Editing a Minibinder Against a Bacterial Flavin Reductase Domain Protein

Target, an FMN-binding protein with a flavin reductase domain: MSAIDKLYGPVTIVTVNVEGKMNGITVAWATRVSWHPKIVAVSIGKTRYSRELLDKADKFAVCIMGKGGREVAEYFGTVSGRNVNKFEKISYELSKSGLPIPSGTIAYLECKKTNQVEAGDHIVYFGLVEEEKVLKNEPPLVFGEGQIL

Starting minibinder, 68 residues: SDDDDEDDEEEVERLLAEIRRLNRQLAAAGVADEYGFDENDYDGDLTLRVIVAYKKRLLRRAEERNRQ

Backbone model:
Amino acid sequence: MSAIDKLYGPVTIVTVNVEGKMNGITVAWATRVSWHPKIVAVSIGKTRYSRELLDKADKFAVCIMGKGGREVAEYFGTVSGRNVNKFEKISYELSKSGLPIPSGTIAYLECKKTNQVEAGDHIVYFGLVEEEKVLKNEPPLVFGEGQIL
Amino acid sequence: SDDDDEDDEEEVERLLAEIRRLNRQLAAAGVADEYGFDENDYDGDLTLRVIVAYKKRLLRRAEERNRQ
Repeated sequence: MSAIDKLYGPVTIVTVNVEGKMNGITVAWATRVSWHPKIVAVSIGKTRYSRELLDKADKFAVCIMGKGGREVAEYFGTVSGRNVNKFEKISYELSKSGLPIPSGTIAYLECKKTNQVEAGDHIVYFGLVEEEKVLKNEPPLVFGEGQIL
Repeated sequence: SDDDDEDDEEEVERLLAEIRRLNRQLAAAGVADEYGFDENDYDGDLTLRVIVAYKKRLLRRAEERNRQ
């Protein structure tokens, strides 16, 4: 175990809806990076299918997962959306902007994508928070040291 | 560092082999296509250990259903 593994974070699912094609990807590297304006950053591996869709997206949702969303988060982090519509298996609702919000979400942020930068084997996407909603007042699932805790 | 990297490569190979085995067992139990893992094309930041644990749970549930 190395010191970098001590950077725990909330388990999230980042979702997009590009021309009716919905996908979601489990992200453990998501964080607040600005108060005024409210900006979040999400880090996505360069080879992931969702990275291709996020490049085309104007908006994305950051869906923070609670206790009831462990298996949902595992599914979205295991199965590629390239050949499978993950939302055929997982219940969801649509946000105001038409972004899918999967079952097990306790809070979500609707973000306008503003820019992106390369960071080694990942791309960091920045999102201006335009809407936010708390669905359930509980602590999120936490990812740390290679595990969903 | 370098020692961790060598152990990680061997561990990665072991975990991928386990995932391939679990995929075959899940297919035999009728759970293959909807919960598949493609080591060359998957989404997410989950470690291979988490994926192995998840697939083991899926397999246990499928085996329990088949007994009942």

At the site, a long binder loop lay across the target, with its Asp43 near target Asn23, Ser50 and Lys86, and its Asp45 and Leu46 against target Thr26. The binder's second helix met target Glu71, Glu74, Tyr75 and Thr78. All structures and binding outcomes here were computed, and none was measured. Each variant was made from the best design so far, the parent, and compared with it.

T47S, in the binder loop, was predicted to leave binding about the same, and the parent stayed. Like threonine, serine lay against target Gly146 and hydrogen-bonded to its backbone. The two side chains share a hydroxyl, so threonine's extra methyl group appeared dispensable.

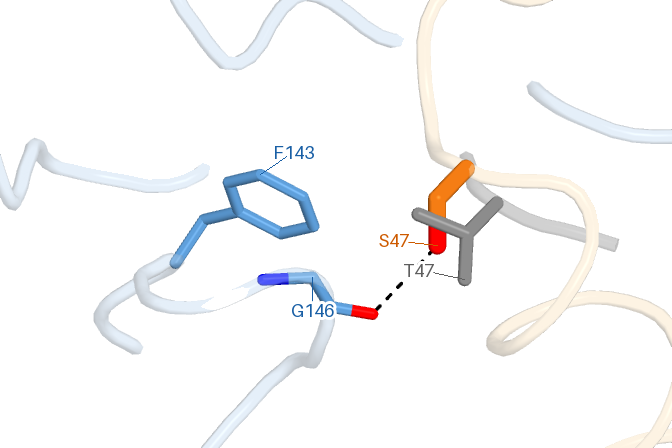
T47S beside target Phe143 and Gly146, with the old side chain gray, the new one orange and target residues blue. Here and below, any dashes link polar atoms that lie close in one sampled model; the text follows the consensus of the predictions, so the two can differ.

L46I, one position earlier, was expected neither to help nor to hurt, and was not kept. Leucine had touched target Thr26, Glu74, Gly77 and Ile148, whereas isoleucine reached only Thr26 and Gly77. A new hydrogen bond from binder Asp45 to target His122 may have offset the narrower packing.

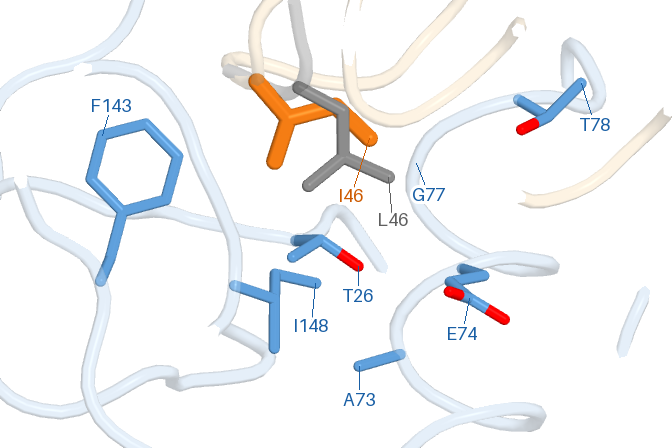
L46I among target Thr26, Glu74, Gly77 and Ile148.

The loop edit G36M was predicted to improve binding, and this variant became the parent. Glycine had grazed target Thr78 and Val79, and methionine made no lasting contact, so direct packing did not explain the gain. Replacing a flexible glycine may have steadied the loop, where binder Glu34 now rested against target Val84.

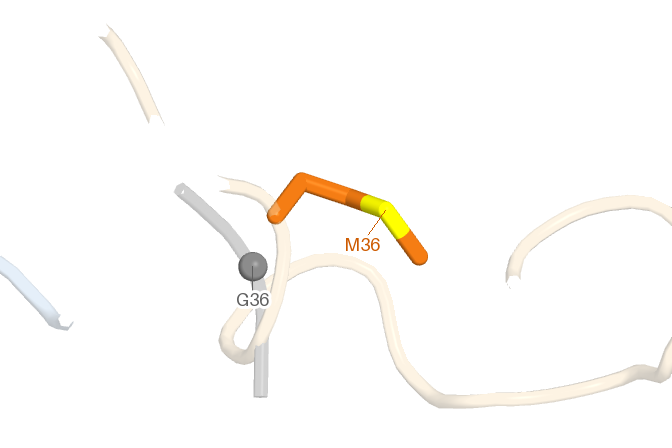
G36M, with no target residue near enough to draw.

Y42E, further along the loop, was expected to hurt binding and was dropped. Tyrosine had lain against target Arg48 and hydrogen-bonded to it, while glutamate scarcely reached target Thr47 and Arg48. Despite the opposite charges, no salt bridge formed, suggesting that the ring's contact was lost with little in return.

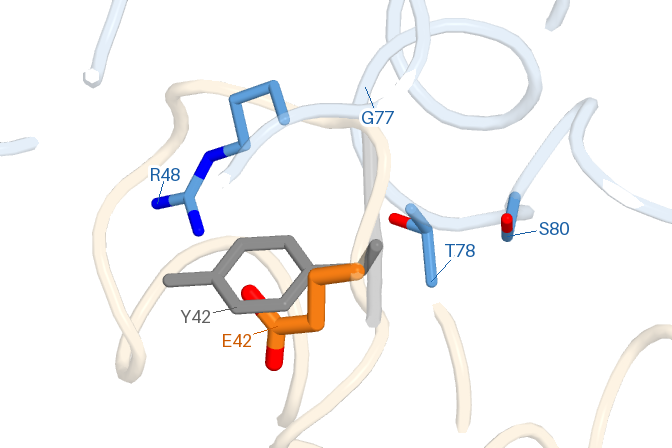
Y42E near target Arg48, Gly77, Thr78 and Ser80.

Together, D7S/V12E/R21E/Y42P were predicted to improve binding, and all four were carried forward. Binder position 7, in the opening loop, and positions 12 and 21, in the first helix, had no persistent target contact before or after. Pro42 exchanged tyrosine's hold on target Arg48 for packing against target Thr47 and a hydrogen bond between its backbone and that of target Tyr49. Proline restricts backbone rotation and may have favored that pairing, although this variant alone could not apportion credit.

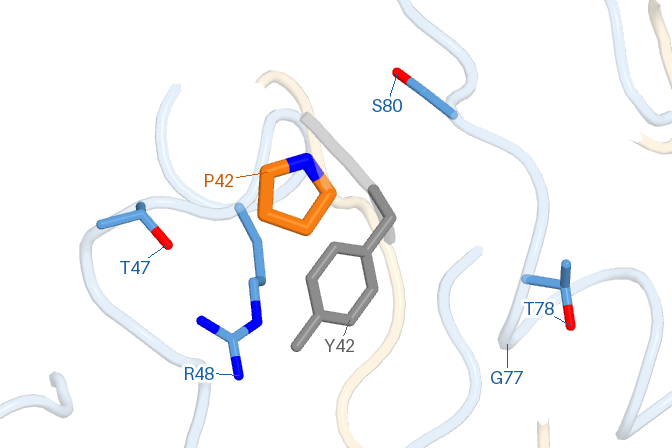
Y42P near target Thr47, Arg48 and Ser80.

F37L/P42S/T47G/R49K was predicted to impair binding severely, leaving the parent in place. In the binder loop, Leu37 lost phenylalanine's contact with target Thr78, Ser42 lost proline's contacts with target Thr47 and Tyr49, and Gly47 let go of target Phe143 and Gly146. Binder Lys49, in the second helix, only brushed the target, as arginine had. Smaller side chains and a freer backbone probably loosened the loop, but no single edit could be blamed.

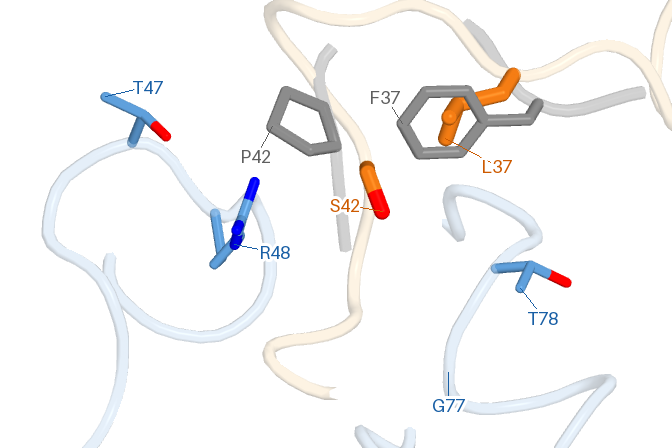
P42S and F37L with target Thr47, Arg48, Gly77 and Thr78.

The loop edit A32G was expected to hurt greatly and was discarded. Neither alanine nor glycine stayed in contact with the target, but further along, binder Pro42 lost its backbone hydrogen bond to target Tyr49. Glycine's flexibility may have unsettled the loop from a distance, though the contacts hardly explained so large an effect.

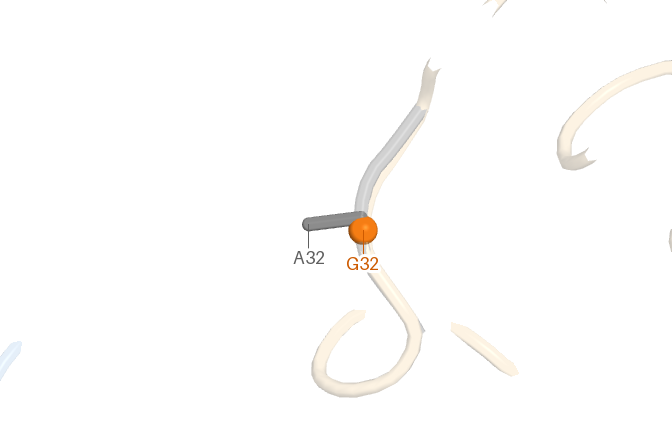
A32G, with no target residue within drawing range.

With K55Q, in the second helix, binding was predicted to improve, and the edit was kept. Lysine had skimmed target Thr78, glutamine held no regular contact, and nothing else in the interface changed. Removing a positive charge may have mattered, but the contacts offered no explanation.

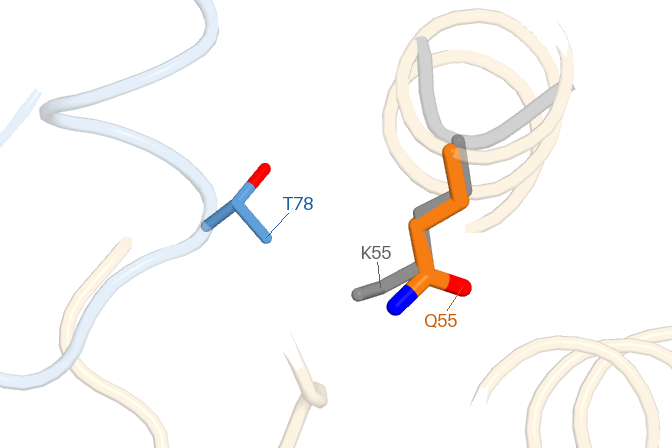
K55Q beside target Thr78.

F37W/T47I/R49D/V50Q was expected to hurt binding badly and was set aside. In the loop, Trp37 settled against target Thr78, but Ile47, lacking a hydroxyl, lost the hydrogen bond to target Gly146, along with contact with target Phe143. In the second helix, Asp49 lost arginine's hydrogen bond to the backbone of target Glu145, and Gln50 kept valine's contact with target Gln147 but not Ile148. These losses along one target loop plausibly acted together, though their shares were unknown.

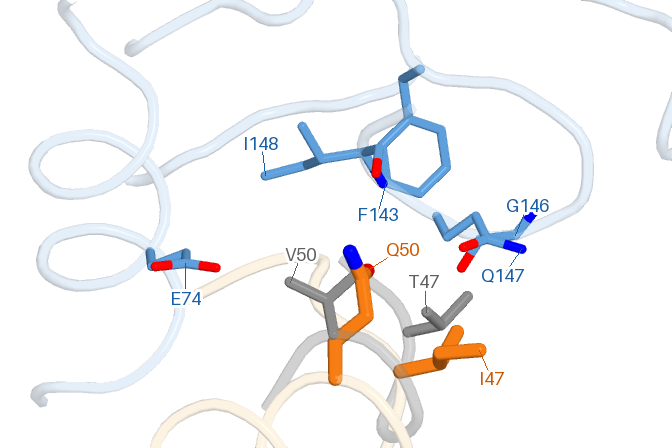
V50Q and T47I with target Phe143, Gly146, Gln147 and Ile148.

D33P, in the binder loop, was expected to help, and it entered the parent. Neither residue engaged the target directly. Nearby, binder Tyr35 gained packing against target Val84 and Lys89, while binder Glu34 gave up its hydrogen bond to target Tyr75 and its salt bridge to Lys89. Proline may have set the backbone in a shape that seated Tyr35 better.

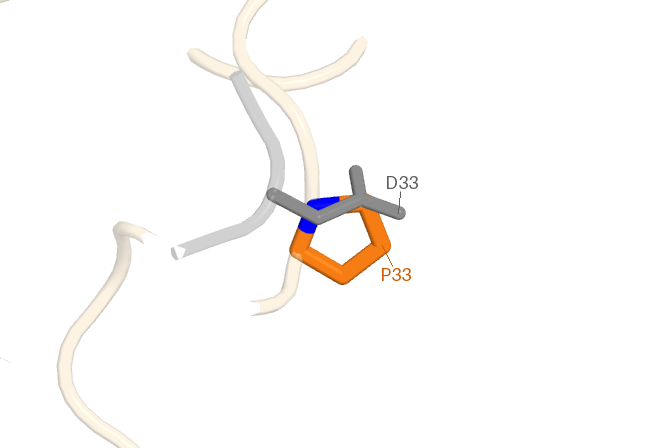
D33P, with no target residue close enough to show.

L46A was predicted to impair binding sharply, so leucine stayed. It had packed from the loop against target Thr26 and Phe143, whereas alanine touched only target Gly77. Since isoleucine had been tolerated, the position seemed to need hydrophobic bulk more than one exact shape.

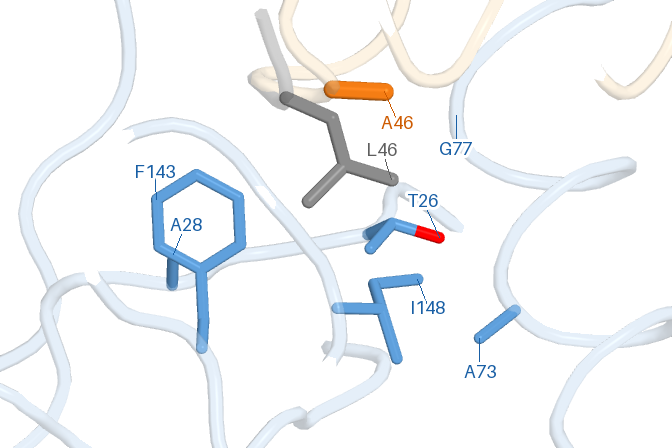
L46A among target Thr26, Gly77, Phe143 and Ile148.

In the second helix, I51P was expected to hurt and was not adopted. Isoleucine had made only glancing contact with target Gly77 and Thr78, and proline packed more fully against Thr78. Proline lacks the amide hydrogen used in helical hydrogen bonds, however, and may have distorted the helix. Consistent with this, neighboring binder Val50 lost contact with target Gln147.

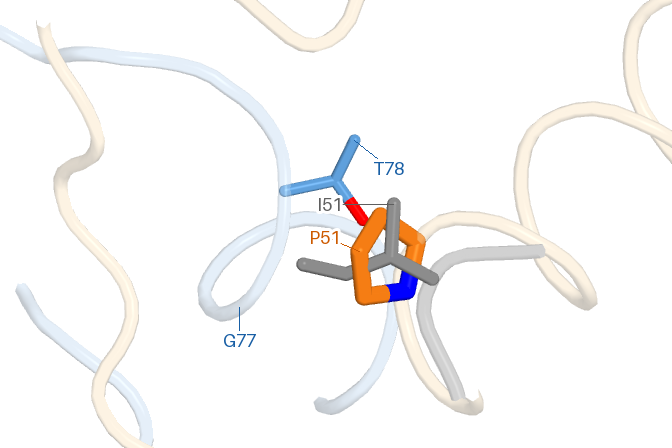
I51P beside target Gly77 and Thr78.

T47S, now made on the newer parent, left predicted binding essentially unchanged, and threonine was retained. Serine lost contact with target Phe143 but still touched target Gly146 and hydrogen-bonded to its backbone. Again the hydroxyl seemed to matter more than the methyl group.

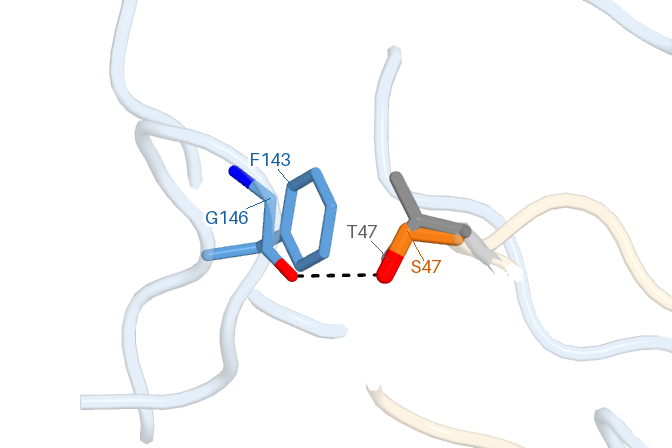
T47S with target Phe143 and Gly146.

The loop edit D45S was predicted to impair binding greatly and was rejected. Serine preserved the main-chain hydrogen bond with target Thr26, but lost aspartate's salt bridge to target Arg48 and its hydrogen bonds to target His122 and the backbone of target Gly45. A short, neutral hydroxyl apparently could not replace a carboxylate among these hydrogen-bond donors.

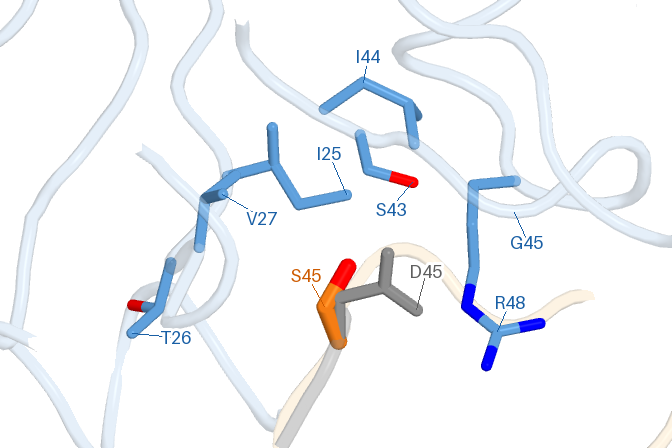
D45S among target Thr26, Gly45 and Arg48.

D43K, in the same loop, was expected to hurt severely, and the parent stood. Aspartate had hydrogen-bonded to target Asn23, Ser50 and the backbone of Gly81, and formed a salt bridge with target Lys86. Lysine lost all of these and merely lay against target Tyr49, Val79 and Ser80. A long, positive side chain was probably mismatched to a pocket arranged around a negative charge.

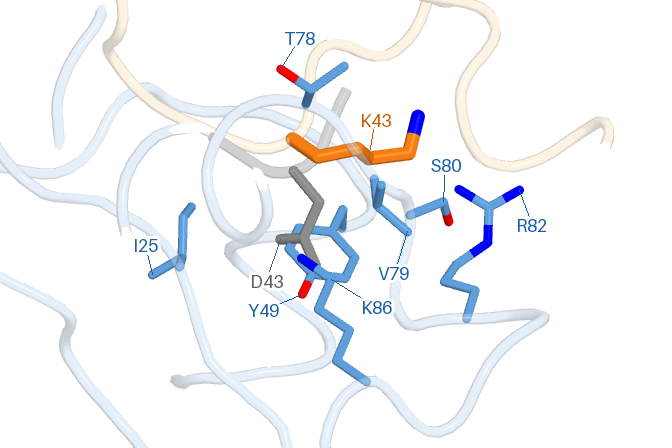
D43K among target Tyr49, Val79, Ser80 and Lys86.

The reversion P42Y was predicted to impair binding, so proline remained. Tyrosine regained packing against target Arg48 but gave up the contact with target Thr47 and the backbone bond to target Tyr49. This variant isolated position 42 and supported the inference that proline had contributed to the earlier four-edit gain.

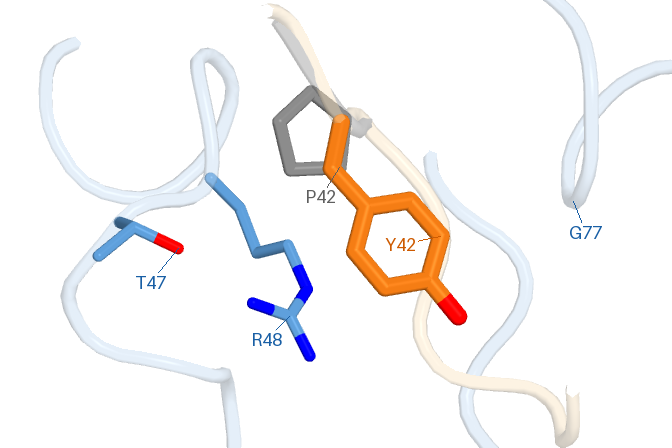
P42Y near target Thr47, Arg48 and Gly77.

Y54H, in the second helix, was expected to hurt binding and was left out. Histidine kept tyrosine's contacts with target Glu74, Tyr75 and Thr78 but no longer reached Glu71. The smaller, more polar ring probably covered this target helix less well.

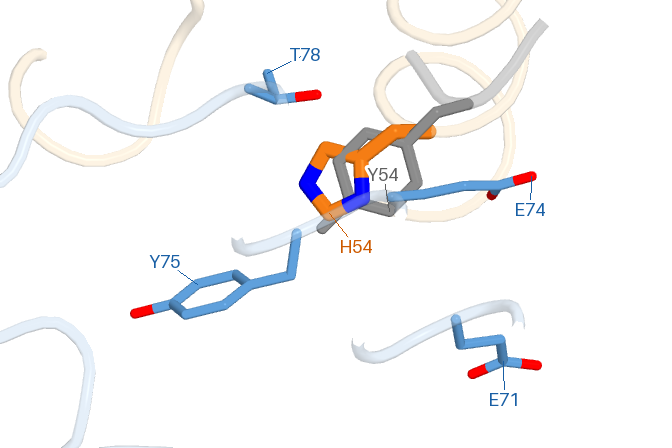
Y54H against target Glu71, Glu74, Tyr75 and Thr78.

I51R, in the same helix, was predicted to impair binding heavily and was not kept. Unlike isoleucine, arginine packed against target Thr78 and hydrogen-bonded to the backbone of target Gly77, but it also brought a positive charge close to target Arg48. Repulsion may have outweighed the added contacts, and binder Tyr35 and Pro42 lost packing as well.

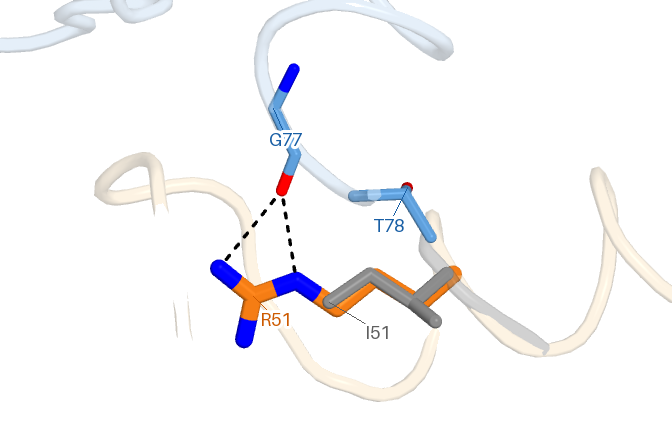
I51R beside target Gly77 and Thr78.

The best design overall carried D7S/V12E/R21E/D33P/G36M/Y42P/K55Q. It was predicted to bind far better than the starting design, with a confidently modelled interface.

Final sequence: SDDDDESDEEEEERLLAEIRELNRQLAAAGVAPEYMFDENDPDGDLTLRVIVAYQKRLLRRAEERNRQ

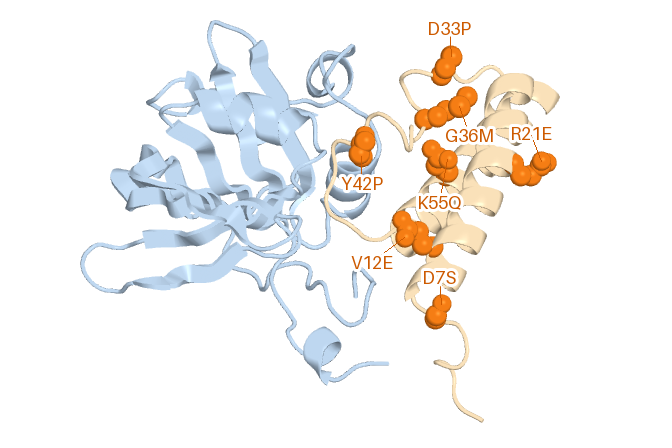
The final complex, with the target pale blue, the binder pale orange and side chains that differ from the start as orange spheres.

For this target, the predictions favored a binder loop anchored by aspartates, with Asp43 facing target Asn23, Ser50 and Lys86, and Asp45 facing target Gly45, Arg48 and His122. Beside them, they favored a bulky hydrophobic residue at binder position 46, either leucine or isoleucine, and accepted threonine or serine at 47 to bond with target Gly146. They also preferred proline at binder positions 33 and 42, alanine over glycine at 32, and methionine over glycine at 36, which suggested that a restrained loop suited the site.

In the binder's second helix, the predictions favored tyrosine over histidine at 54 and glutamine over lysine at 55. Binder Asp41, Arg57 and Arg61 formed salt bridges with target Arg82, Glu74 and Glu71, respectively, but were never edited, so their importance went untested. The changes to avoid, by prediction, were removing either anchoring carboxylate, shrinking Leu46, adding glycine to the loop, and placing proline or arginine at binder position 51, where closer contact came with weaker predicted binding.